# Replacements in an antibody Fv directed at a DUF2789 protein

The target was a DUF2789 domain-containing protein from Alteromonadaceae.

Target sequence: MLTENLEMKDLFLQLGLANDDESIETFISEHKGLEKSVKLEEAPFWTESQATFIRQSFFEDAEWTELIDQLDNRLR

Starting Fv, numbered sequentially along each chain: VH: EVQLVESGGGLVQPGGSLRLSCAASGFTFSKSVMHWVRQAPGKGLEWVAYIIIRRSYTDYADSVKGRFTISADTSKNTAYLQMNSLRAEDTAVYYCSRDNVFDDGTLALDYWGQGTLVTVSS VL: DIQMTQSPSSLSASVGDRVTITCRASQAIRSWLAWYQQKPGKAPKLLIYAASSLQSGVPSRFSGSGSGTDFTLTISSLQPEDFATYYCQSSSSYFTFGQGTKVEIK

The two are predicted to dock like this:
Amino acid sequence: MLTENLEMKDLFLQLGLANDDESIETFISEHKGLEKSVKLEEAPFWTESQATFIRQSFFEDAEWTELIDQLDNRLR
Amino acid sequence: EVQLVESGGGLVQPGGSLRLSCAASGFTFSKSVMHWVRQAPGKGLEWVAYIIIRRSYTDYADSVKGRFTISADTSKNTAYLQMNSLRAEDTAVYYCSRDNVFDDGTLALDYWGQGTLVTVSS
Amino acid sequence: DIQMTQSPSSLSASVGDRVTITCRASQAIRSWLAWYQQKPGKAPKLLIYAASSLQSGVPSRFSGSGSGTDFTLTISSLQPEDFATYYCQSSSSYFTFGQGTKVEIK
């Protein structure tokens, strides 16, 4: 498990998504506008493994939590 | 051995307050997720609240939001449920339970206390 | 909120019967579902997590299946100690329980 400074590109790689800057911005643009009432891990655009990873990180306070919170904010 | 012991239940008048305690042992309390679940007499289970202790993150069922507060004291390995503005419909046995995050990332309540009865009656 | 609807609300069965209980979520919850057993005067006991994974110490006659909105708990051969009330629970939003299914002796 890496303990170094993690970046958004590392989170996207962990999620199995294209992780260059353009791909990250495209993903955010495509899914922006997520309703306040929908928890991030419950968003319909995640695969089951992606949703599970996000939920596990949230409840276990894993090293990814800060980046996941940043992504959550950007998708709202 | 995991143990959860609830206390603090009793008889209280409508509009009153009670504080329930859940003393925990046998696991790392500070890294856990704790829930309160209630069961009105003769009725089914109703989830009330949880706390992710390491994050100090809480969430509540709509039926209790604004009236109940879940908290934890890691120095005492104890979770609490502060219940204010109590109503007759809050009458129930209150269980505390530990949420386990399983290897596949799923959650379930794997250990439960024996419950403490709260009766809200005039 | 997610509503969890169990069917049937109660059933009568004999020792040795195969028992099937269903749980339907009002919206998709992936496999984020658990099953619990509760006997009178006792706290609930976890049986199944992640829709189909058997909790440690639970007899293999219990099994769970389903994903999305439709889930099933099956007891392959009912034993005397299995007469109880069974609850499903979403572990998606608000951790909602179904209303329960009481399994009674015939």
């Amino acid at each position: 498990m890496l303990t170094e400074n993690l970046e958004m590109k590392d989170l996207f790689l962990q999620l199995g998504l294209a992780n260059d800057d353009e791909s990250i911005e495209t993903f955010i643009s495509e899914h922006k506008g997520l309703e306040k009432s929908v928890k991030l891990e419950e968003a319909p655009f995640w695969t089951e493994s992606q949703a599970t990873f996000i939920r596990q990180s949230f409840f276990e306070d894993a090293e990814w939590t800060e980046l996941i919170d940043q992504l959550d904010n950007r998708l709202r | 051995e995991v143990q959860l012991v609830e206390s603090g239940g009793g008889l209280v008048q409508p509009g009153g307050s009670l504080r329930l305690s859940c003393a925990a042992s046998g696991f790392t309390f500070s890294k856990s997720v704790m829930h309160w679940v209630r069961q009105a007499p003769g009725k089914g289970l109703e989830w009330v609240a949880y706390i992710i202790i390491r994050r100090s993150y809480t969430d509540y069922a709509d039926s209790v939001k604004g009236r109940f507060t879940i908290s934890a004291d890691t120095s005492k390995n104890t979770a609490y449920l502060q219940m204010n503005s109590l109503r007759a419909e809050d009458t129930a046995v209150y269980y505390c339970s530990r949420d386990n995050v399983f290897d596949d990332g799923t959650l379930a309540l794997d250990y439960w206390g024996q419950g403490t009865l709260v009766t809200v009656s005039s | 909120d997610i509503q969890m609807t169990q069917s049937p609300s109660s059933l009568s069965a004999s020792v040795g019967d195969r028992v099937t209980i269903t749980c339907r979520a009002s919206q998709a919850i992936r496999s984020w579902l658990a099953w619990y057993q509760q006997k009178p005067g006792k706290a609930p006991k976890l049986l199944i997590y992640a829709a189909s994974s058997l909790q440690s110490g639970v007899p293999s006659r219990f099994s769970g299946s389903g994903s999305g909105t439709d889930f099933t708990l099956t007891i392959s051969s009912l034993q005397p100690e299995d007469f109880a009330t069974y609850y499903c629970q979403s572990s998606s939003s608000y951790f909602t329980f179904g209303q329960g299914t009481k399994v009674e002796i015939k």

All structures and effects on binding described here were predicted by computation, not measured in a laboratory.

## The loops around target R55, F58 and F59

The variant with Y to G at position 57, T to L at 106 and L to P at 107 in VH, plus W to F at 32 in VL, was predicted to engage the target far less strongly than the starting design. Originally, VH Y57 lay against target F58, VH L107 against target R55 and F59, and VL W32 against target E41, A51 and R55. The variant could not be placed reliably, leaving its contacts unknown, and the starting design was kept.

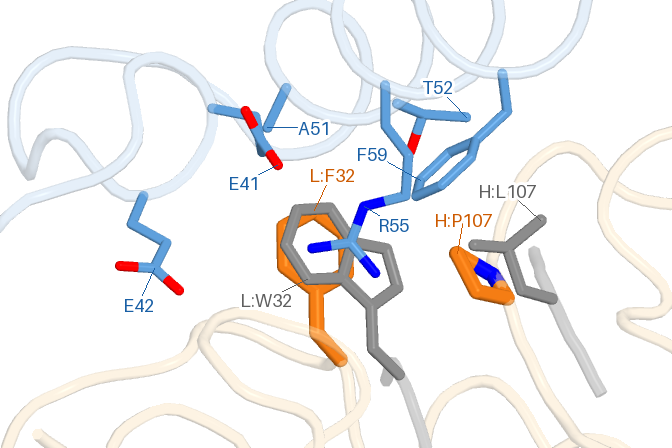
VL W to F at position 32 and VH L to P at 107, with old side chains gray, new ones orange and target residues, including R55 and F59, blue. The close-ups each come from a single predicted structure, whose polar contacts are dashed; some don't hold up in repeat predictions, and the text doesn't count them.

In VH, R to Y at position 54, D to E at 59, D to T at 99 and F to I at 102 produced tighter predicted binding. VH Y54 gave up arginine's salt bridge to target D61 but rested against target F58, E60 and D61 and hydrogen-bonded to the F58 backbone. VH E59 preserved a salt bridge to target K39, while new hydrogen bonds joined VH G105 to target R55 and VL S31 to target E48. The broad tyrosine ring plausibly helped, although it was not tested alone here. All four replacements were carried forward.

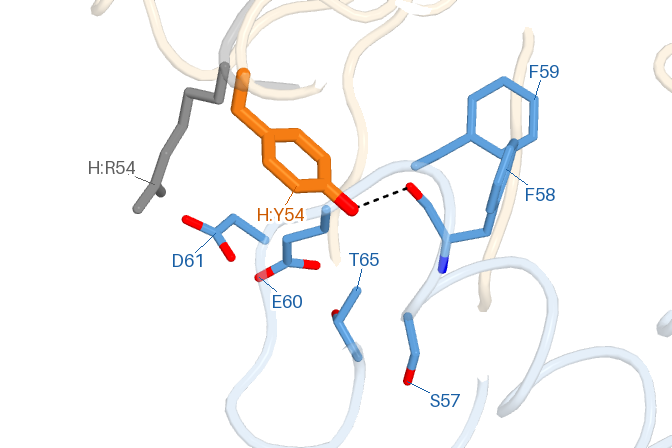
VH R to Y at position 54, beside target F58, E60 and D61.

With G to E at position 105 and L to W at 107 in VH, plus S to A at 92 and S to G at 93 in VL, the modelled interface became weaker. VH E105 lost the backbone hydrogen bond to target R55, and VH W107 exchanged contact with target F59 for Q56. VL G93 kept its backbone bond to target E42 but lacked serine's bonding hydroxyl. The variant was discarded.

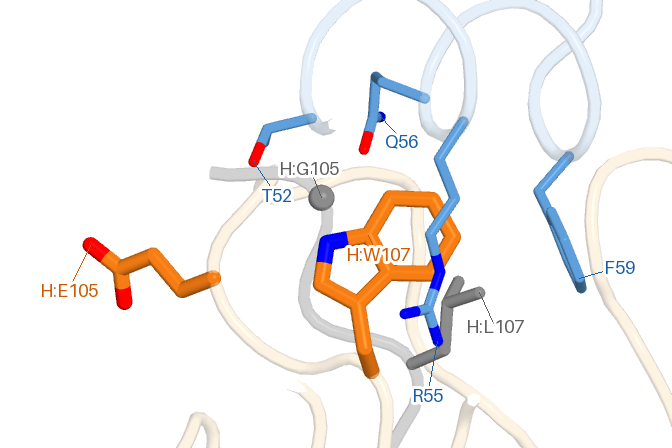
VH L to W at position 107 and G to E at 105, near target R55, Q56 and F59.

## CDR-H3 beside target T52, Q56 and E60

The Fv carrying V to H at position 101 in VH outperformed the best design so far in predicted binding. Valine had touched target E60, whereas histidine made no lasting contact. However, VH I102 now met target Q56 and E60, and VH Y54 bonded to the target E60 backbone, although VL S31 lost its bond to target E48. The benefit was probably indirect, through a resettling of the loop. The replacement was kept.

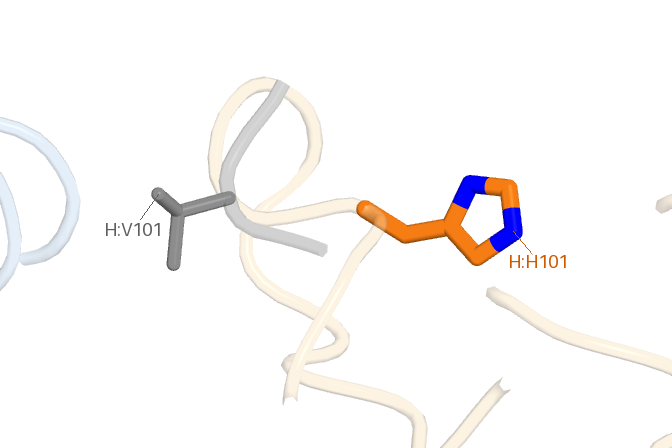
VH V to H at position 101, with the old binder laid onto the new pose.

The variant with D to T at position 104 in VH was expected to engage the target about as strongly as the best design so far. Both residues only grazed target T52, suggesting that this charge mattered little. VH I102 gained contact with target F59, and VL S31 regained its bond to target E48, without evident benefit. The replacement was not adopted.

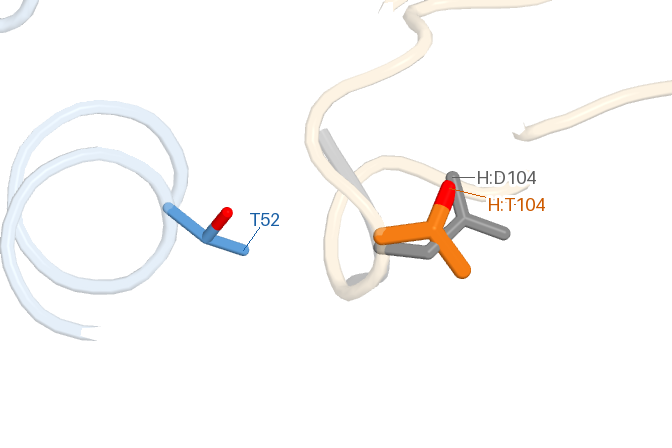
VH D to T at position 104, beside target T52.

## CDR-H2 and neighboring loops along target R55 to D61

In VH, Y to R at position 54, S to G at 56, N to S at 100 and D to G at 104 gave weaker computed binding. VH R54 merely brushed target E60 and D61, losing tyrosine's packing and its hydrogen bonds to the target backbone. The other positions had little or no contact before or after, making the lost ring the likeliest cause. None was retained.

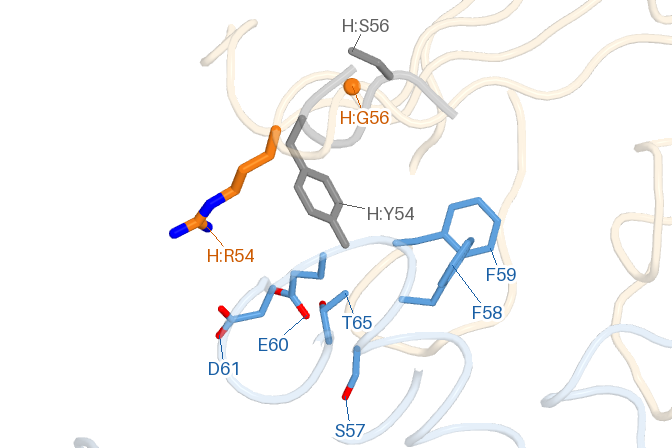
VH Y to R at position 54 and S to G at 56, near target F58, E60 and D61.

Under Y to P at position 54, D to N at 103 and D to E at 104 in VH, plus S to N at 31 in VL, the predicted interface became far weaker. VH P54 reached only target D61, and the other replaced residues stayed peripheral. Proline cannot donate a hydrogen bond and may also have constrained the loop. The variant was set aside.

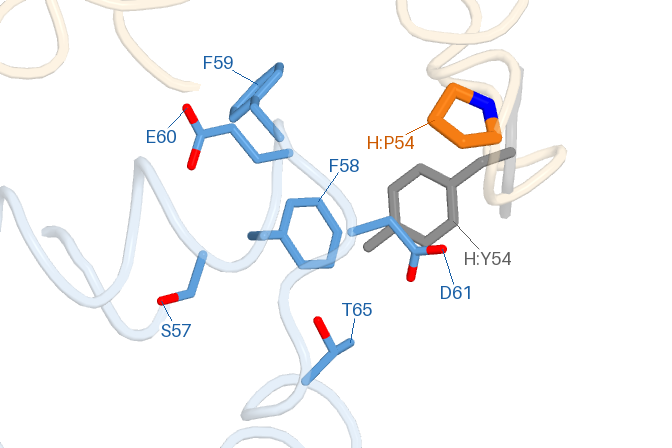
VH Y to P at position 54, beside target F58, E60 and D61.

The Fv carrying Y to W at position 50 and L to S at 107 in VH, plus S to W at 31 and S to T at 91 in VL, fell far below the best design so far in predicted binding. VH W50 added contact with target F58, and VL W31 with target E48. However, VH S107 traded leucine's packing against target R55 and F59 for a hydrogen bond to R55, while VL T91 kept only its backbone bond to that arginine. VH Y54's bonds also shifted, and VH Y57 lost one to target K39. The added aromatic surface apparently could not compensate, and the variant was dropped.

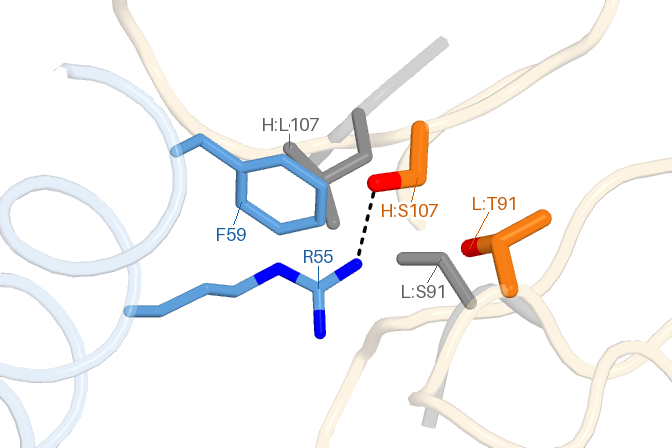
VH L to S at position 107 and VL S to T at 91, with target R55 and F59.

The variant with Y to N at position 54 in VH was predicted to engage the target less strongly than the best design so far. Asparagine touched target D61 but lost the packing and backbone hydrogen bonds at target F58 and E60. New bonds from VH R55 to target F58 and D61 did not make up the difference. This single replacement suggested that the site needed tyrosine's reach and surface as well as polarity, and tyrosine stayed.

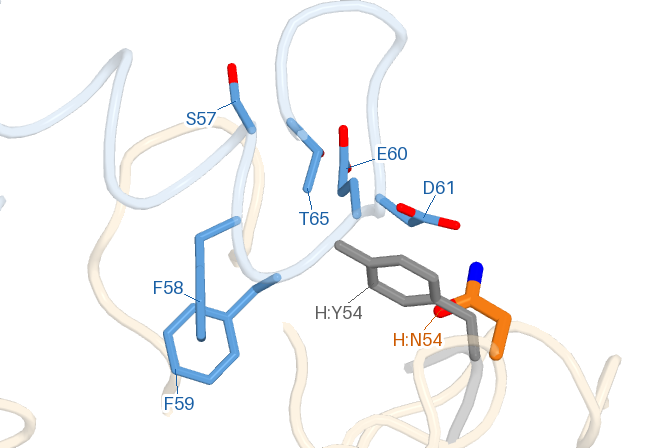
VH Y to N at position 54, beside target F58, E60 and D61.

In VH, E to V at position 59, D to E at 103, G to F at 105 and L to G at 107 produced far weaker modelled binding. VH V59 could not form the salt bridge to target K39, and VH F105 lost the backbone bond to target R55. Target F59 lost its packing with both VH L107 and VH Y50. Any of these losses could have contributed, and nothing was carried forward.

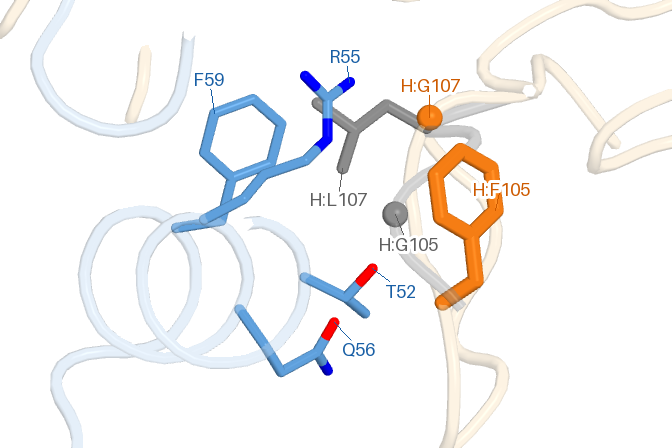
VH G to F at position 105 and L to G at 107, near target R55, Q56 and F59.

## CDR-H1, CDR-L1 and the edge of CDR-H3

With S to A at position 32 and D to T at 104 in VH, plus I to V at 29 and F to I at 95 in VL, the predicted interface became stronger. None of these positions made substantial target contact before or after. The contacts gained earlier with VH T104 alone returned, and VL W32 added a hydrogen bond to target T52. Because VH T104 alone had been about neutral, the other replacements probably contributed, perhaps by adjusting the loops. This became the best design so far.

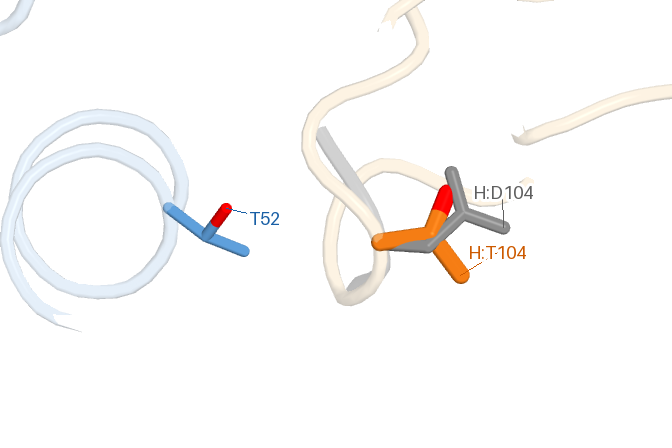
VH D to T at position 104, with target T52.

The Fv carrying V to N at position 33, Y to R at 54, I to K at 102 and T to P at 104, all in VH, greatly underperformed the best design so far in predicted binding. VH R54 formed a salt bridge with target D61, VH N33 bonded to the target F59 backbone, and VH P104 met target F59 and E60. Yet the packing of VH V33, Y54 and I102 around target F59 disappeared, suggesting that polar groups were poor substitutes beside this ring. The variant was discarded.

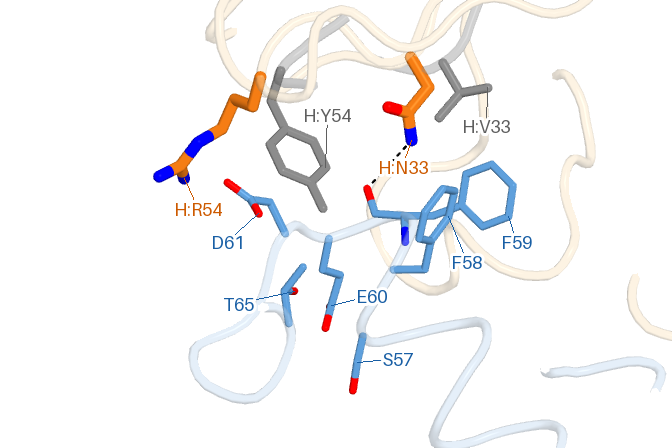
VH Y to R at position 54 and V to N at 33, near target F59, E60 and D61.

## The loops around target K39 and E42

The variant with V to L at position 33 and Y to L at 50 in VH, plus S to N at 91 and S to D at 93 in VL, was computed to engage the target far less strongly. VH L33 still met target F59, but VH L50 did not. VL N91 lost the side-chain bond to target R55, and VL D93 lost the bonds to target E42, possibly through repulsion between carboxylates. None was kept.

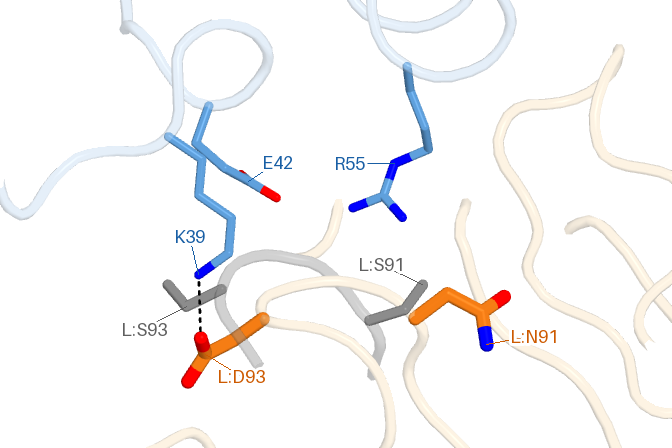
VL S to D at position 93 and S to N at 91, with target K39, E42 and R55.

In VH, Y to F at position 57 left predicted binding essentially unaltered. Removing the hydroxyl eliminated a hydrogen bond to target K39, while the ring remained against target F58. That bond therefore appeared dispensable, although tyrosine was retained.

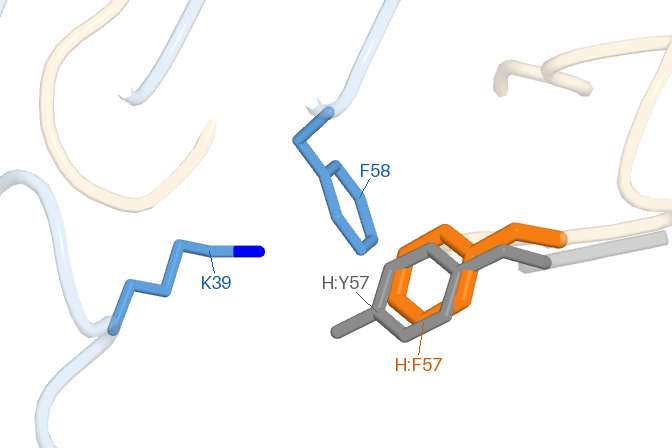
VH Y to F at position 57, with target K39 and F58.

Under D to N at position 103 in VH, plus R to Q at 30, S to A at 93 and Y to G at 94 in VL, the modelled interface became far weaker. VL R30 had bonded to the target W46 backbone and lain along target E48 and A51, while VL S93 had bonded to target E42. No dependable arrangement emerged to show which contacts survived, and the variant was dropped.

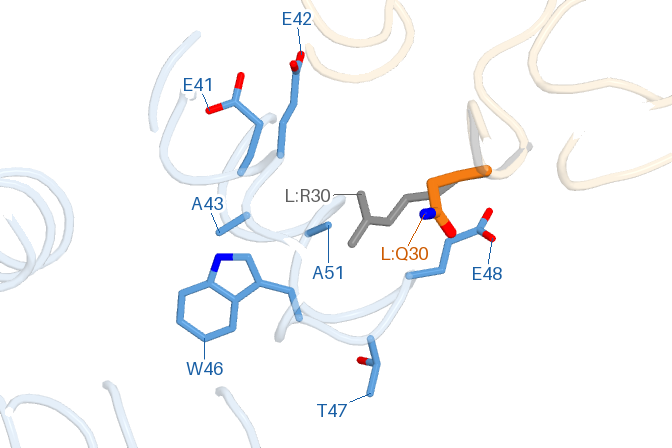
VL R to Q at position 30, laid onto the earlier design's pose near target W46, E48 and A51.

The Fv carrying I to L at position 52, D to E at 103 and L to E at 107 in VH, plus S to L at 93 in VL, fell far short of the best design so far in predicted binding. VH I52 and L107 had both contacted target F59, and VL S93 had bonded to target E42. Adding charge at a nonpolar contact and removing a hydroxyl may both have hurt, but the placement was too uncertain to tell. The variant was not adopted.

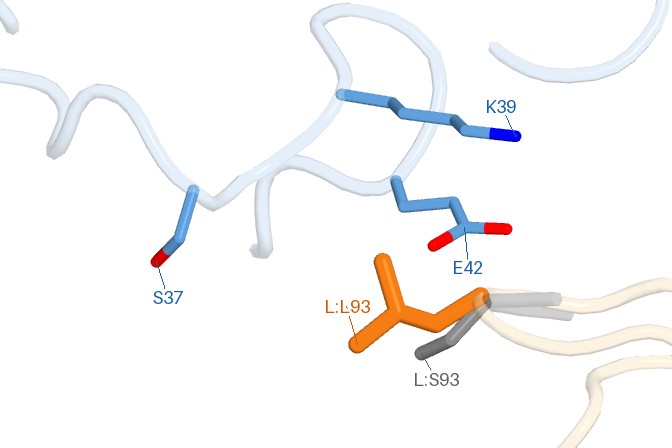
VL S to L at position 93, near target S37, K39 and E42.

## The whole interface

The best design overall carried VH A32, Y54, E59, T99, H101, I102 and T104, with VL V29 and I95. Its predicted binding was far better than that of the starting design, and its interface was modelled with moderate confidence.

Final sequence: VH: EVQLVESGGGLVQPGGSLRLSCAASGFTFSKAVMHWVRQAPGKGLEWVAYIIIYRSYTEYADSVKGRFTISADTSKNTAYLQMNSLRAEDTAVYYCSRTNHIDTGTLALDYWGQGTLVTVSS VL: DIQMTQSPSSLSASVGDRVTITCRASQAVRSWLAWYQQKPGKAPKLLIYAASSLQSGVPSRFSGSGSGTDFTLTISSLQPEDFATYYCQSSSSYITFGQGTKVEIK

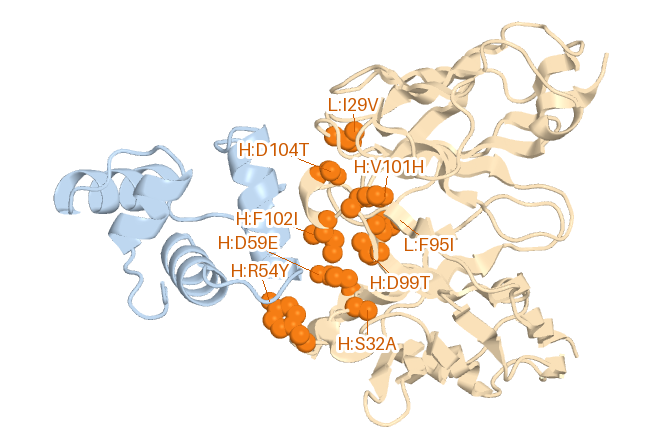
The final complex, with the target pale blue, the binder pale orange and side chains that differ from the start as orange spheres.

The predictions favored nonpolar and aromatic side chains around target F58 and F59, supplied by VH V33, Y50, I52, I102 and L107, with either tyrosine or phenylalanine at VH 57. Tyrosine at VH 54, combining packing with a bond to the target backbone, had direct support from a single replacement, as did histidine at VH 101 despite its lack of steady contact.

Around this patch, the favored design paired acidic VH E59 with target K39 and basic VH R55 with target D69. Small residues supplied hydrogen bonds: VH G105 and VL S91 to target R55, and VL S93 to target E42. VL R30, S31 and W32 provided packing and hydrogen bonds around target W46 to T52.

The predictions argued against removing the tyrosine at VH 54. They also discouraged replacing VH L107, enlarging VH G105 or changing VL S91 and S93, although those changes were tested only alongside others.